# Supplementary Note: Sequential Substitutions in a Minibinder Against Shikimate Kinase

## Target surface and starting sequence

The target is shikimate kinase from Eubacteriales, an enzyme of the pathway that leads to the aromatic amino acids; the sequence used may be a single domain of it.

Target sequence: MKSNIVLIGLMGSGKTTIGKKLSKLLNMKFVDVDQFIEEQFGLITKLFEKGEEYFRNIESKAVELLSSHKNSVISTGGGVVLRPKNISQLKQDGLVFYLDRPIEDIIKTVNSETRPLLKNGREILYNLRKVREPLYIQYCDYHINNVVMNNAISKIISIYKQQMNNTVD

Starting binder, a minibinder of 87 residues: MSIKHGYYSADVKIEVKKVKDDGKDYWISKVTITYYRLSSGDPEDTGPYPKTEEFPPSVLWNSEKDALKEALTVADFNIKDYLGIPD

This is the structural model for those sequences.
């Protein structure tokens, strides 16, 4: 029986914020794959200096470990979908939700902080969406539009509770 | 336990213990690695030695086995990375 909620999507799509709120509302534990990597393997920026393949191997090790959690909300990095094995492991005990937040809303959030997004940063976000969104859609169990955060949270809870009821014999 | 390779050796201490969070039992792990420079050590790495690296508990596990699996994975990766042992 699948007991985990797995969140995938671009950076800034709300995975951490929504994931923490879901975990409190559902009395589940919250696990962040990128935070786990940084605490146990090293800063992600430093790992990428050794190469993207190096980082992706570490990410896969982290996913393998963390996918064995039960009754947990698991927030993933934006590139986790680049390796199909990561997704298959996360799906063993988890329902995968793609959090789709409009790029312009992500940009507004970044610009409202003390570090405005540079021009090439905006282009990078649009390119990441172009490359990765087909993978998010292909691999997710459910596609959630995160335009209004509370609506996204409510929809995820409704779907999760429905799936838990459908497994009753 | 102790591992030697190249210019260094490493001692690993793994602690796995039960803790309570919101009244429920969980398991956590802590890994501590102490590196020693061997007498033939890298002349560019002057110290200070011994050098200790700590990896505090990161997640709450439902079983001792899973907490131990995390600790062993973390230890193996960081020792190999520091000592220069290939994967």

The surface that the binder covers is mostly helical. Its centre is greasy, formed by the target's Phe36, Phe41, Tyr54, Ile58, Leu65 and Leu66. Charged and polar groups surround this patch: Lys29 on a strand, Gln35, Glu39, Gln40, Lys50, Lys61 and Glu64 on helices, and His69 and Lys70 on a loop. A binder therefore has to bury hydrophobic area while answering charges at the rim.

All structures and outcomes in this note are computed, not measured, and experiments could disagree with them. The model gives no trustworthy placement for the starting binder, so its contacts cannot be described. Each trial below is compared with the reference, meaning the best design so far.

## Trial 1: E70D and D81S

Following E70D and D81S, binding to the target is predicted to be reduced. Both positions lie on the binder's helix 1. E70D shortens an acidic side chain, and D81S replaces an acid with a small neutral alcohol. Neither the reference nor the variant has a reliable pose, so contacts cannot explain the result. The starting design remains the reference.

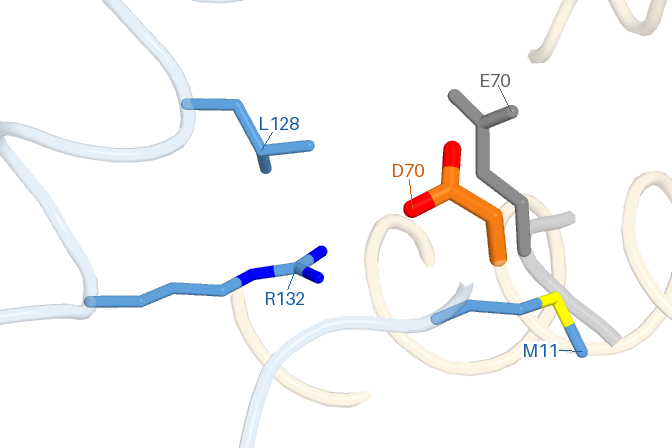
Close-up of E70D, with the old binder laid onto the new pose: old side chain gray, new one orange, and target residues Met11, Leu128 and Arg132 blue. Throughout, dashed lines are the polar contacts of just the one model drawn; a bond that most other predictions lack is treated as absent in the text.

## Trial 2: K69W

Once K69W is introduced, the binder becomes, by prediction, a weaker binder. Position 69 is also on helix 1, where a long, positively charged side chain gives way to a large aromatic one. The pose is again unreliable on both sides of the comparison, and the cause stays open. The reference is unchanged.

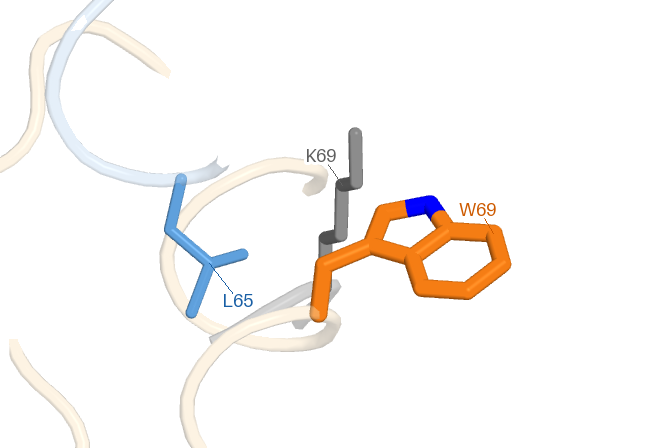
Close-up of K69W, with target residue Leu65.

## Trial 3: N62Q and E70F

Binding is evaluated for N62Q together with E70F, a pair that is predicted to hurt binding. N62Q lengthens an amide side chain in the loop before helix 1, while E70F puts a bulky aromatic ring in place of an acid on the helix. With no dependable pose, the two effects cannot be separated or traced to contacts. The starting design is still the reference.

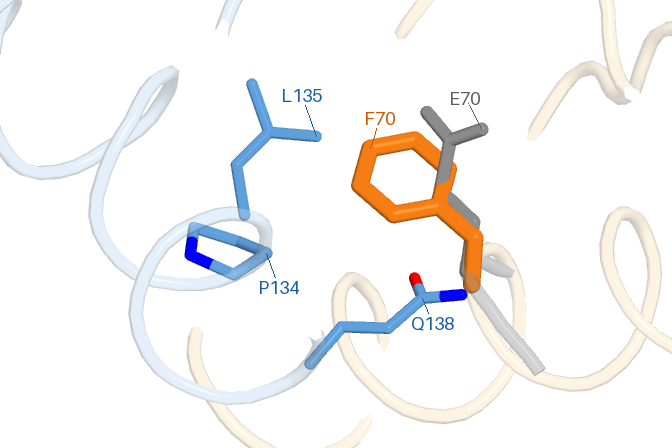
Close-up of E70F, with the old binder laid onto the new pose and target residues Pro134, Leu135 and Gln138.

## Trial 4: K24E, S39A and P57S

Under the K24E, S39A and P57S variant, interaction with the target is predicted to be strongly favoured. Position 24 is on strand 3, and positions 39 and 57 are in loops. Glu24 and Ala39 make no lasting contact with the target, and Ser57 only grazes the target's Gln40. These contacts are too slight to account for so large a gain, and the trial does not show which substitution matters. All three are carried into the new reference, whose contacts can now be described.

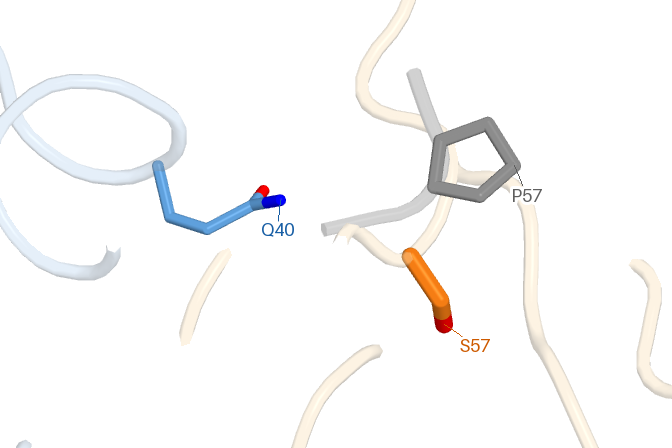
Close-up of P57S, with target residue Gln40.

## Trial 5: N62Q and N78H

The sequence containing N62Q and N78H is predicted to bind the target more tightly. In the reference, the Asn62 side chain hydrogen-bonds to the backbone of the target's Lys70 and rests against that residue; Gln62 keeps only a faint contact there. On helix 1, His78 preserves Asn78's hydrogen bond to the backbone of Gln40 and adds packing against Phe41. The binder's Phe55 loses its packing on Gln40. The aromatic His78 beside Phe41 probably contributes to the gain, though the pair is not separated. Both substitutions enter the reference.

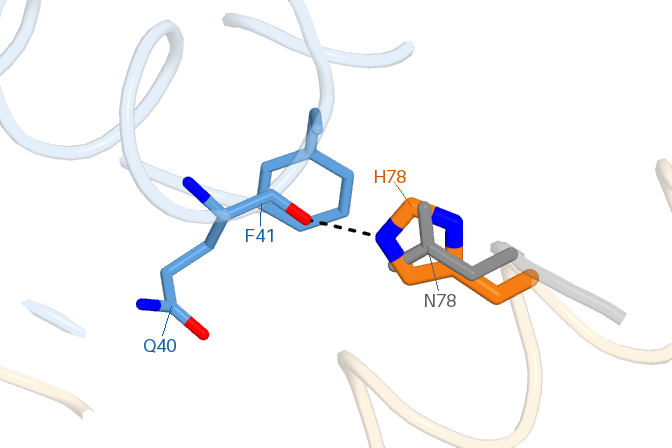
Close-up of N78H, with target residues Gln40 and Phe41.

## Trial 6: D21A, T73K and F77H

Entry for the D21A, T73K and F77H variant of this binder. Verdict: a severely impaired binder, as predicted. In the reference, Asp21 on strand 2 forms a salt bridge with the target's Lys29. On helix 1, Thr73 packs on Leu65, and Phe77 lies against Phe41, Tyr54 and Ile58. The variant has no dependable pose. Ala21 cannot pair with a lysine, and a more polar His77 may suit the greasy pocket poorly, but the shares of the three changes are unknown. The reference stands.

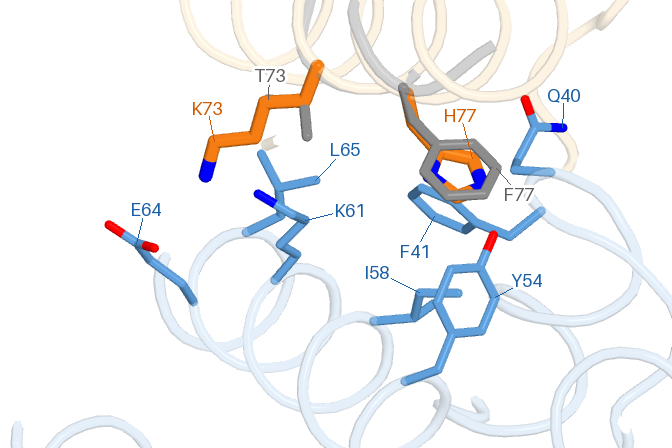
Close-up of F77H and T73K, with the variant laid onto the earlier design's pose and target residues Gln40, Phe41, Tyr54, Ile58, Lys61, Glu64 and Leu65.

## Trial 7: D22P and F77L

Following D22P and F77L, binding to the target is predicted to be greatly reduced. Asp22, in the loop after strand 2, makes only a marginal contact with Lys29 in the reference, whereas Phe77 is packed on Phe41, Tyr54 and Ile58. The variant again lacks a reliable pose. Leu77 is still hydrophobic but has no aromatic ring, which may leave the pocket less well filled; the share due to Pro22 cannot be told apart. Neither substitution is kept.

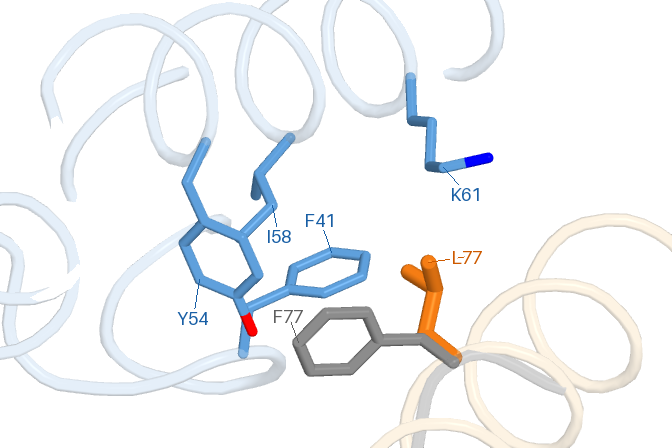
Close-up of F77L, with the variant laid onto the earlier design's pose and target residues Phe41, Tyr54, Ile58 and Lys61.

## Trial 8: H78T

Once H78T is introduced, the binder becomes a much weaker binder, according to the model. This substitution is made alone. His78 hydrogen-bonds to the backbone of Gln40 and packs on Phe41, and the variant has no trustworthy pose in which to find replacements. Thr78 is smaller and lacks an aromatic ring, so it probably covers Phe41 less well. His78 stays in the reference.

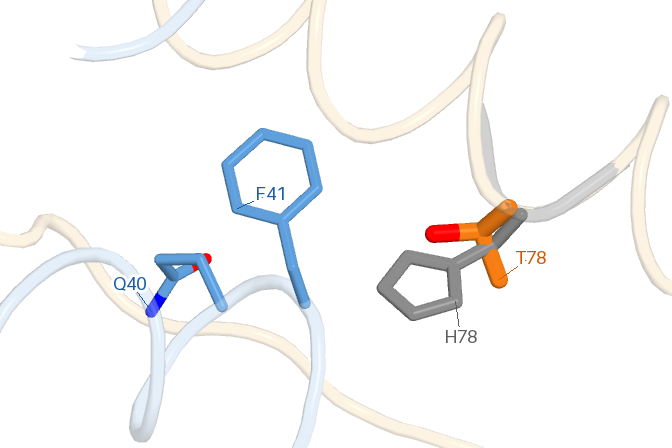
Close-up of H78T, with the variant laid onto the earlier design's pose and target residues Gln40 and Phe41.

## Trial 9: L60Y

Binding is evaluated for L60Y, which is predicted neither to help nor to hurt binding appreciably. Position 60 is in the loop before helix 1. Leu60 packs on the target's Lys29, and its backbone hydrogen-bonds to His69; Tyr60 does both as well. The unchanged contacts fit the unchanged outcome. The reference keeps Leu60.

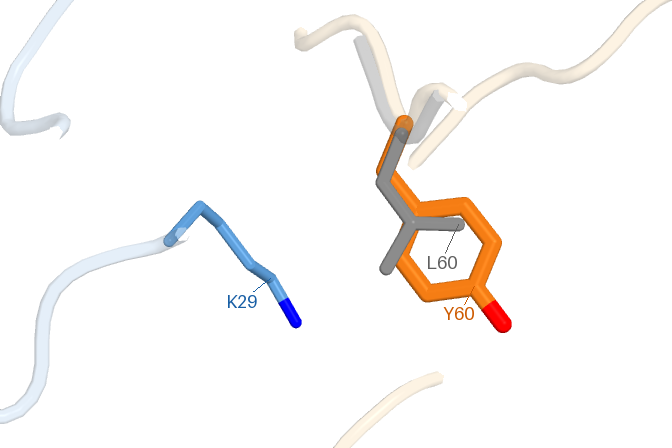
Close-up of L60Y, with target residue Lys29.

## Trial 10: W61E and T73N

Under the W61E and T73N variant, interaction with the target is predicted to be strongly disfavoured. Trp61, in the same loop, spreads over Leu65, Leu66, Ser68 and His69 in the reference, and Thr73 packs on Leu65. No reliable pose remains in the variant. Replacing a large aromatic side chain with a charged one next to two leucines is a likely cause, although T73N may add to the loss. The reference is retained.

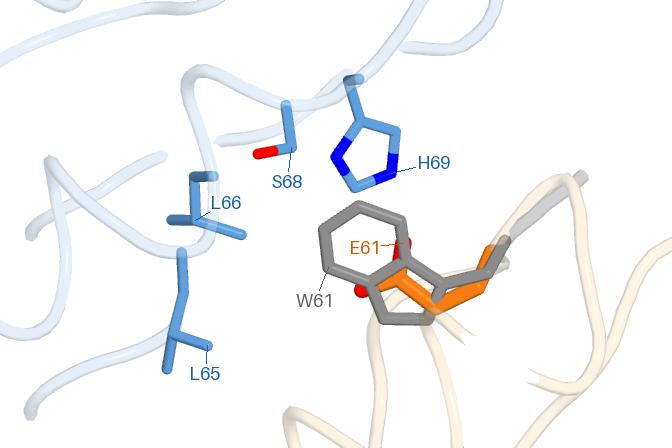
Close-up of W61E, with the variant laid onto the earlier design's pose and target residues Leu65, Leu66, Ser68 and His69.

## Trial 11: D21E, V59L and K69E

The sequence containing D21E, V59L and K69E is predicted to bind the target far more loosely. Glu21 merely brushes Lys29, where Asp21 forms a salt bridge. In the loop, Val59 packs on Phe36 and Leu66; Leu59 keeps Phe36, loses Leu66, and reaches Val31 and His69. Glu69 still packs on Leu65, as Lys69 does. Gln62 gains packing and a hydrogen bond at Lys70, while Trp61 loses Ser68. The weakened salt bridge may matter, but these shifts do not clearly explain so large a drop. The reference is unchanged.

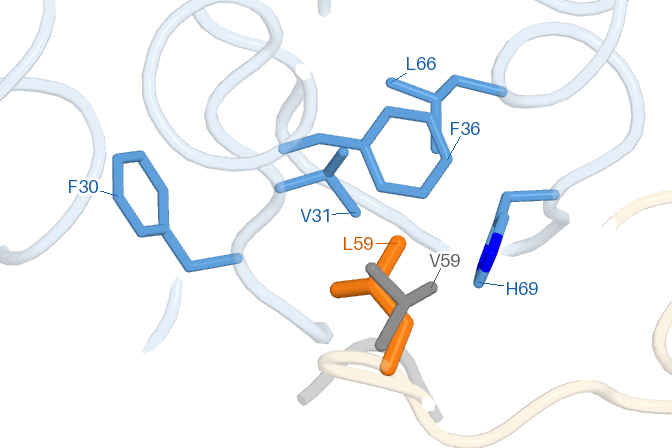
Close-up of V59L, with target residues Phe30, Val31, Phe36, Leu66 and His69.

## Trial 12: D21R and K69R

Entry for the D21R and K69R variant of this binder. Verdict: an impaired binder, as predicted. Arg21 has no lasting contact with the target, so the salt bridge to Lys29 is gone. Arg69 maintains the packing on Leu65 and adds a hydrogen bond to Ser68, and the binder's Glu70 now touches Leu65. The likeliest reason is that Arg21 brings a positive charge towards a lysine, a cost the gains at Ser68 and Leu65 do not offset. The reference keeps Asp21 and Lys69.

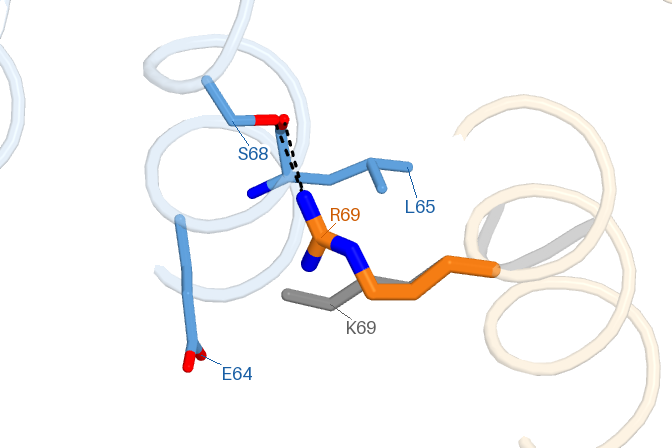
Close-up of K69R, with target residues Glu64, Leu65 and Ser68.

## Trial 13: V59R and F77R

Following V59R and F77R, binding to the target is predicted to be greatly reduced. Val59 sits on Phe36 and Leu66, and Phe77 on Phe41, Tyr54 and Ile58; the variant has no dependable pose. Placing charged side chains at two greasy contacts probably disrupts both, but the trial does not separate them. The reference stands.

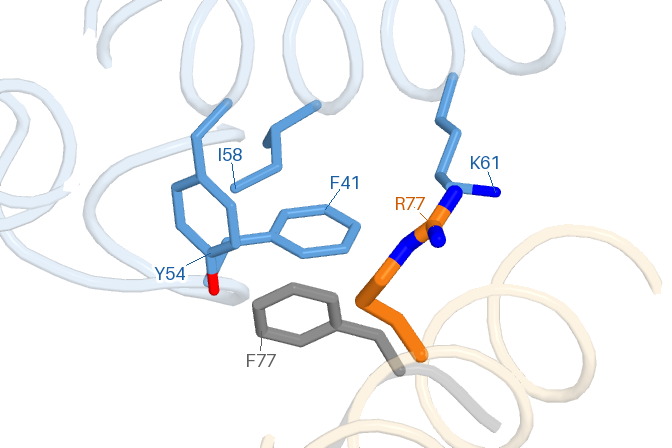
Close-up of F77R, with the variant laid onto the earlier design's pose and target residues Phe41, Tyr54, Ile58 and Lys61.

## Trial 14: V59Y

Once V59Y is introduced, the binder becomes neither a clearly tighter nor a clearly weaker binder in the prediction. Tyr59 retains Phe36 and Leu66, adds packing on Val31, and hydrogen-bonds to the backbone of the target's Asp32. Ser58 gains contacts with Phe36 and Gln40, and Gln62 gains a hydrogen bond to the backbone of Lys70, while Trp61 loses Ser68. Why the added contacts bring no predicted benefit is unclear. Val59 remains in the reference.

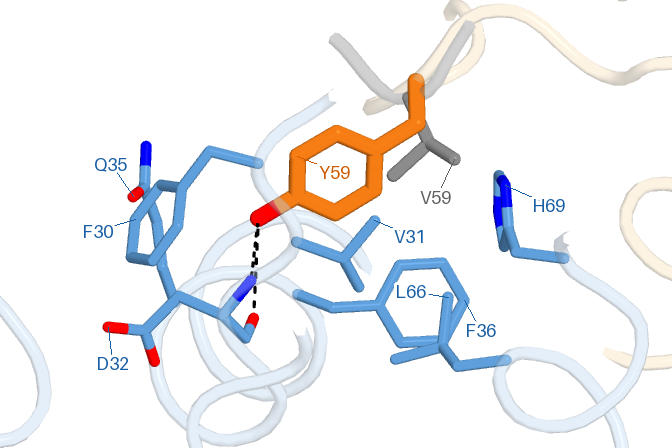
Close-up of V59Y, with target residues Phe30, Val31, Asp32, Gln35, Phe36, Leu66 and His69.

## Trial 15: E70S

Binding is evaluated for E70S, which is predicted to help binding. On helix 1, Glu70 packs on Phe36, whereas Ser70 packs on Leu65. Elsewhere, Asp22 gains a salt bridge with Lys29, and the backbones of Phe55 and Ser58 gain hydrogen bonds to Gln40 and Glu39; Trp61 loses Ser68. A small, uncharged side chain probably suits this greasy neighbourhood better than an acid. E70S joins the reference.

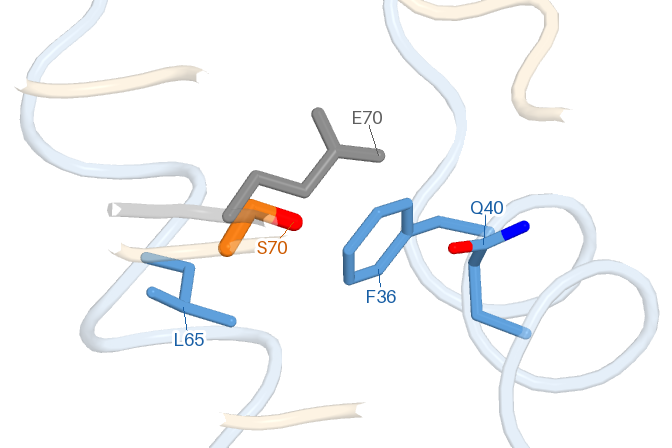
Close-up of E70S, with target residues Phe36, Gln40 and Leu65.

## The resulting design

The best design overall is the Trial 15 sequence, which combines K24E, S39A, P57S, N62Q, E70S and N78H. It is predicted to bind far better than the starting sequence, with a confident computed interface.

Final sequence: MSIKHGYYSADVKIEVKKVKDDGEDYWISKVTITYYRLASGDPEDTGPYPKTEEFPSSVLWQSEKDALKSALTVADFHIKDYLGIPD

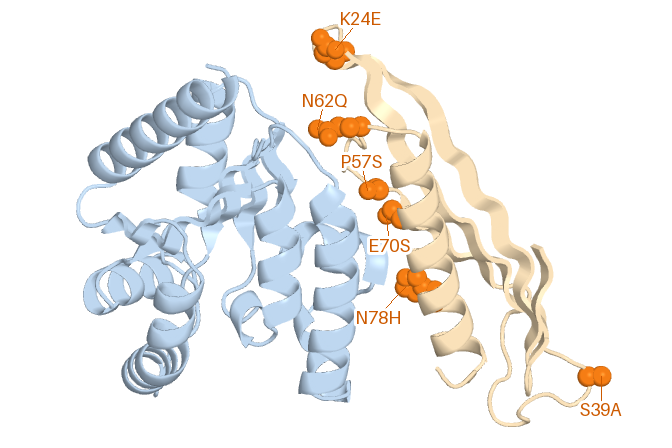
The whole final complex, target pale blue and binder pale orange, with side chains that differ from the start as orange spheres.

## What this target wants from a binder

The predictions favor a hydrophobic core with charges matched around it. Phe77 fills the pocket of Phe41, Tyr54 and Ile58; His, Leu and Arg all accompany large predicted losses there, though always beside another substitution. Trp61 covers Phe36, Leu65, Leu66 and His69, and a charged replacement looks risky. Position 59 accepts Val or Tyr about equally, while Leu and Arg appear only in losing combinations.

Position 78 calls for a side chain that can both hydrogen-bond to the backbone of Gln40 and cover Phe41. His does so, and Thr, tested alone, fares much worse. Position 70 favors small, neutral Ser; Asp and Phe were tried only in pairs, before a reliable pose existed.

At the rim, Lys29 wants an acid. Asp21 is the favored partner, since Ala, Glu and Arg all weaken or lose that contact, and Asp22 adds a second salt bridge. Lys69 pairs with Glu64 and packs on Leu65, and none of Trp, Glu or Arg improves on it, although only Trp was tested alone. Asp81 pairs with Lys50 and hydrogen-bonds to Tyr54, so an acid seems worth keeping there. Gln62 hydrogen-bonds to the backbone of Lys70, but its own benefit is unproven.

The predictions therefore advise against placing charge in the greasy centre, setting a positive side chain opposite Lys29, or trimming the aromatic residues that cover the target's helices.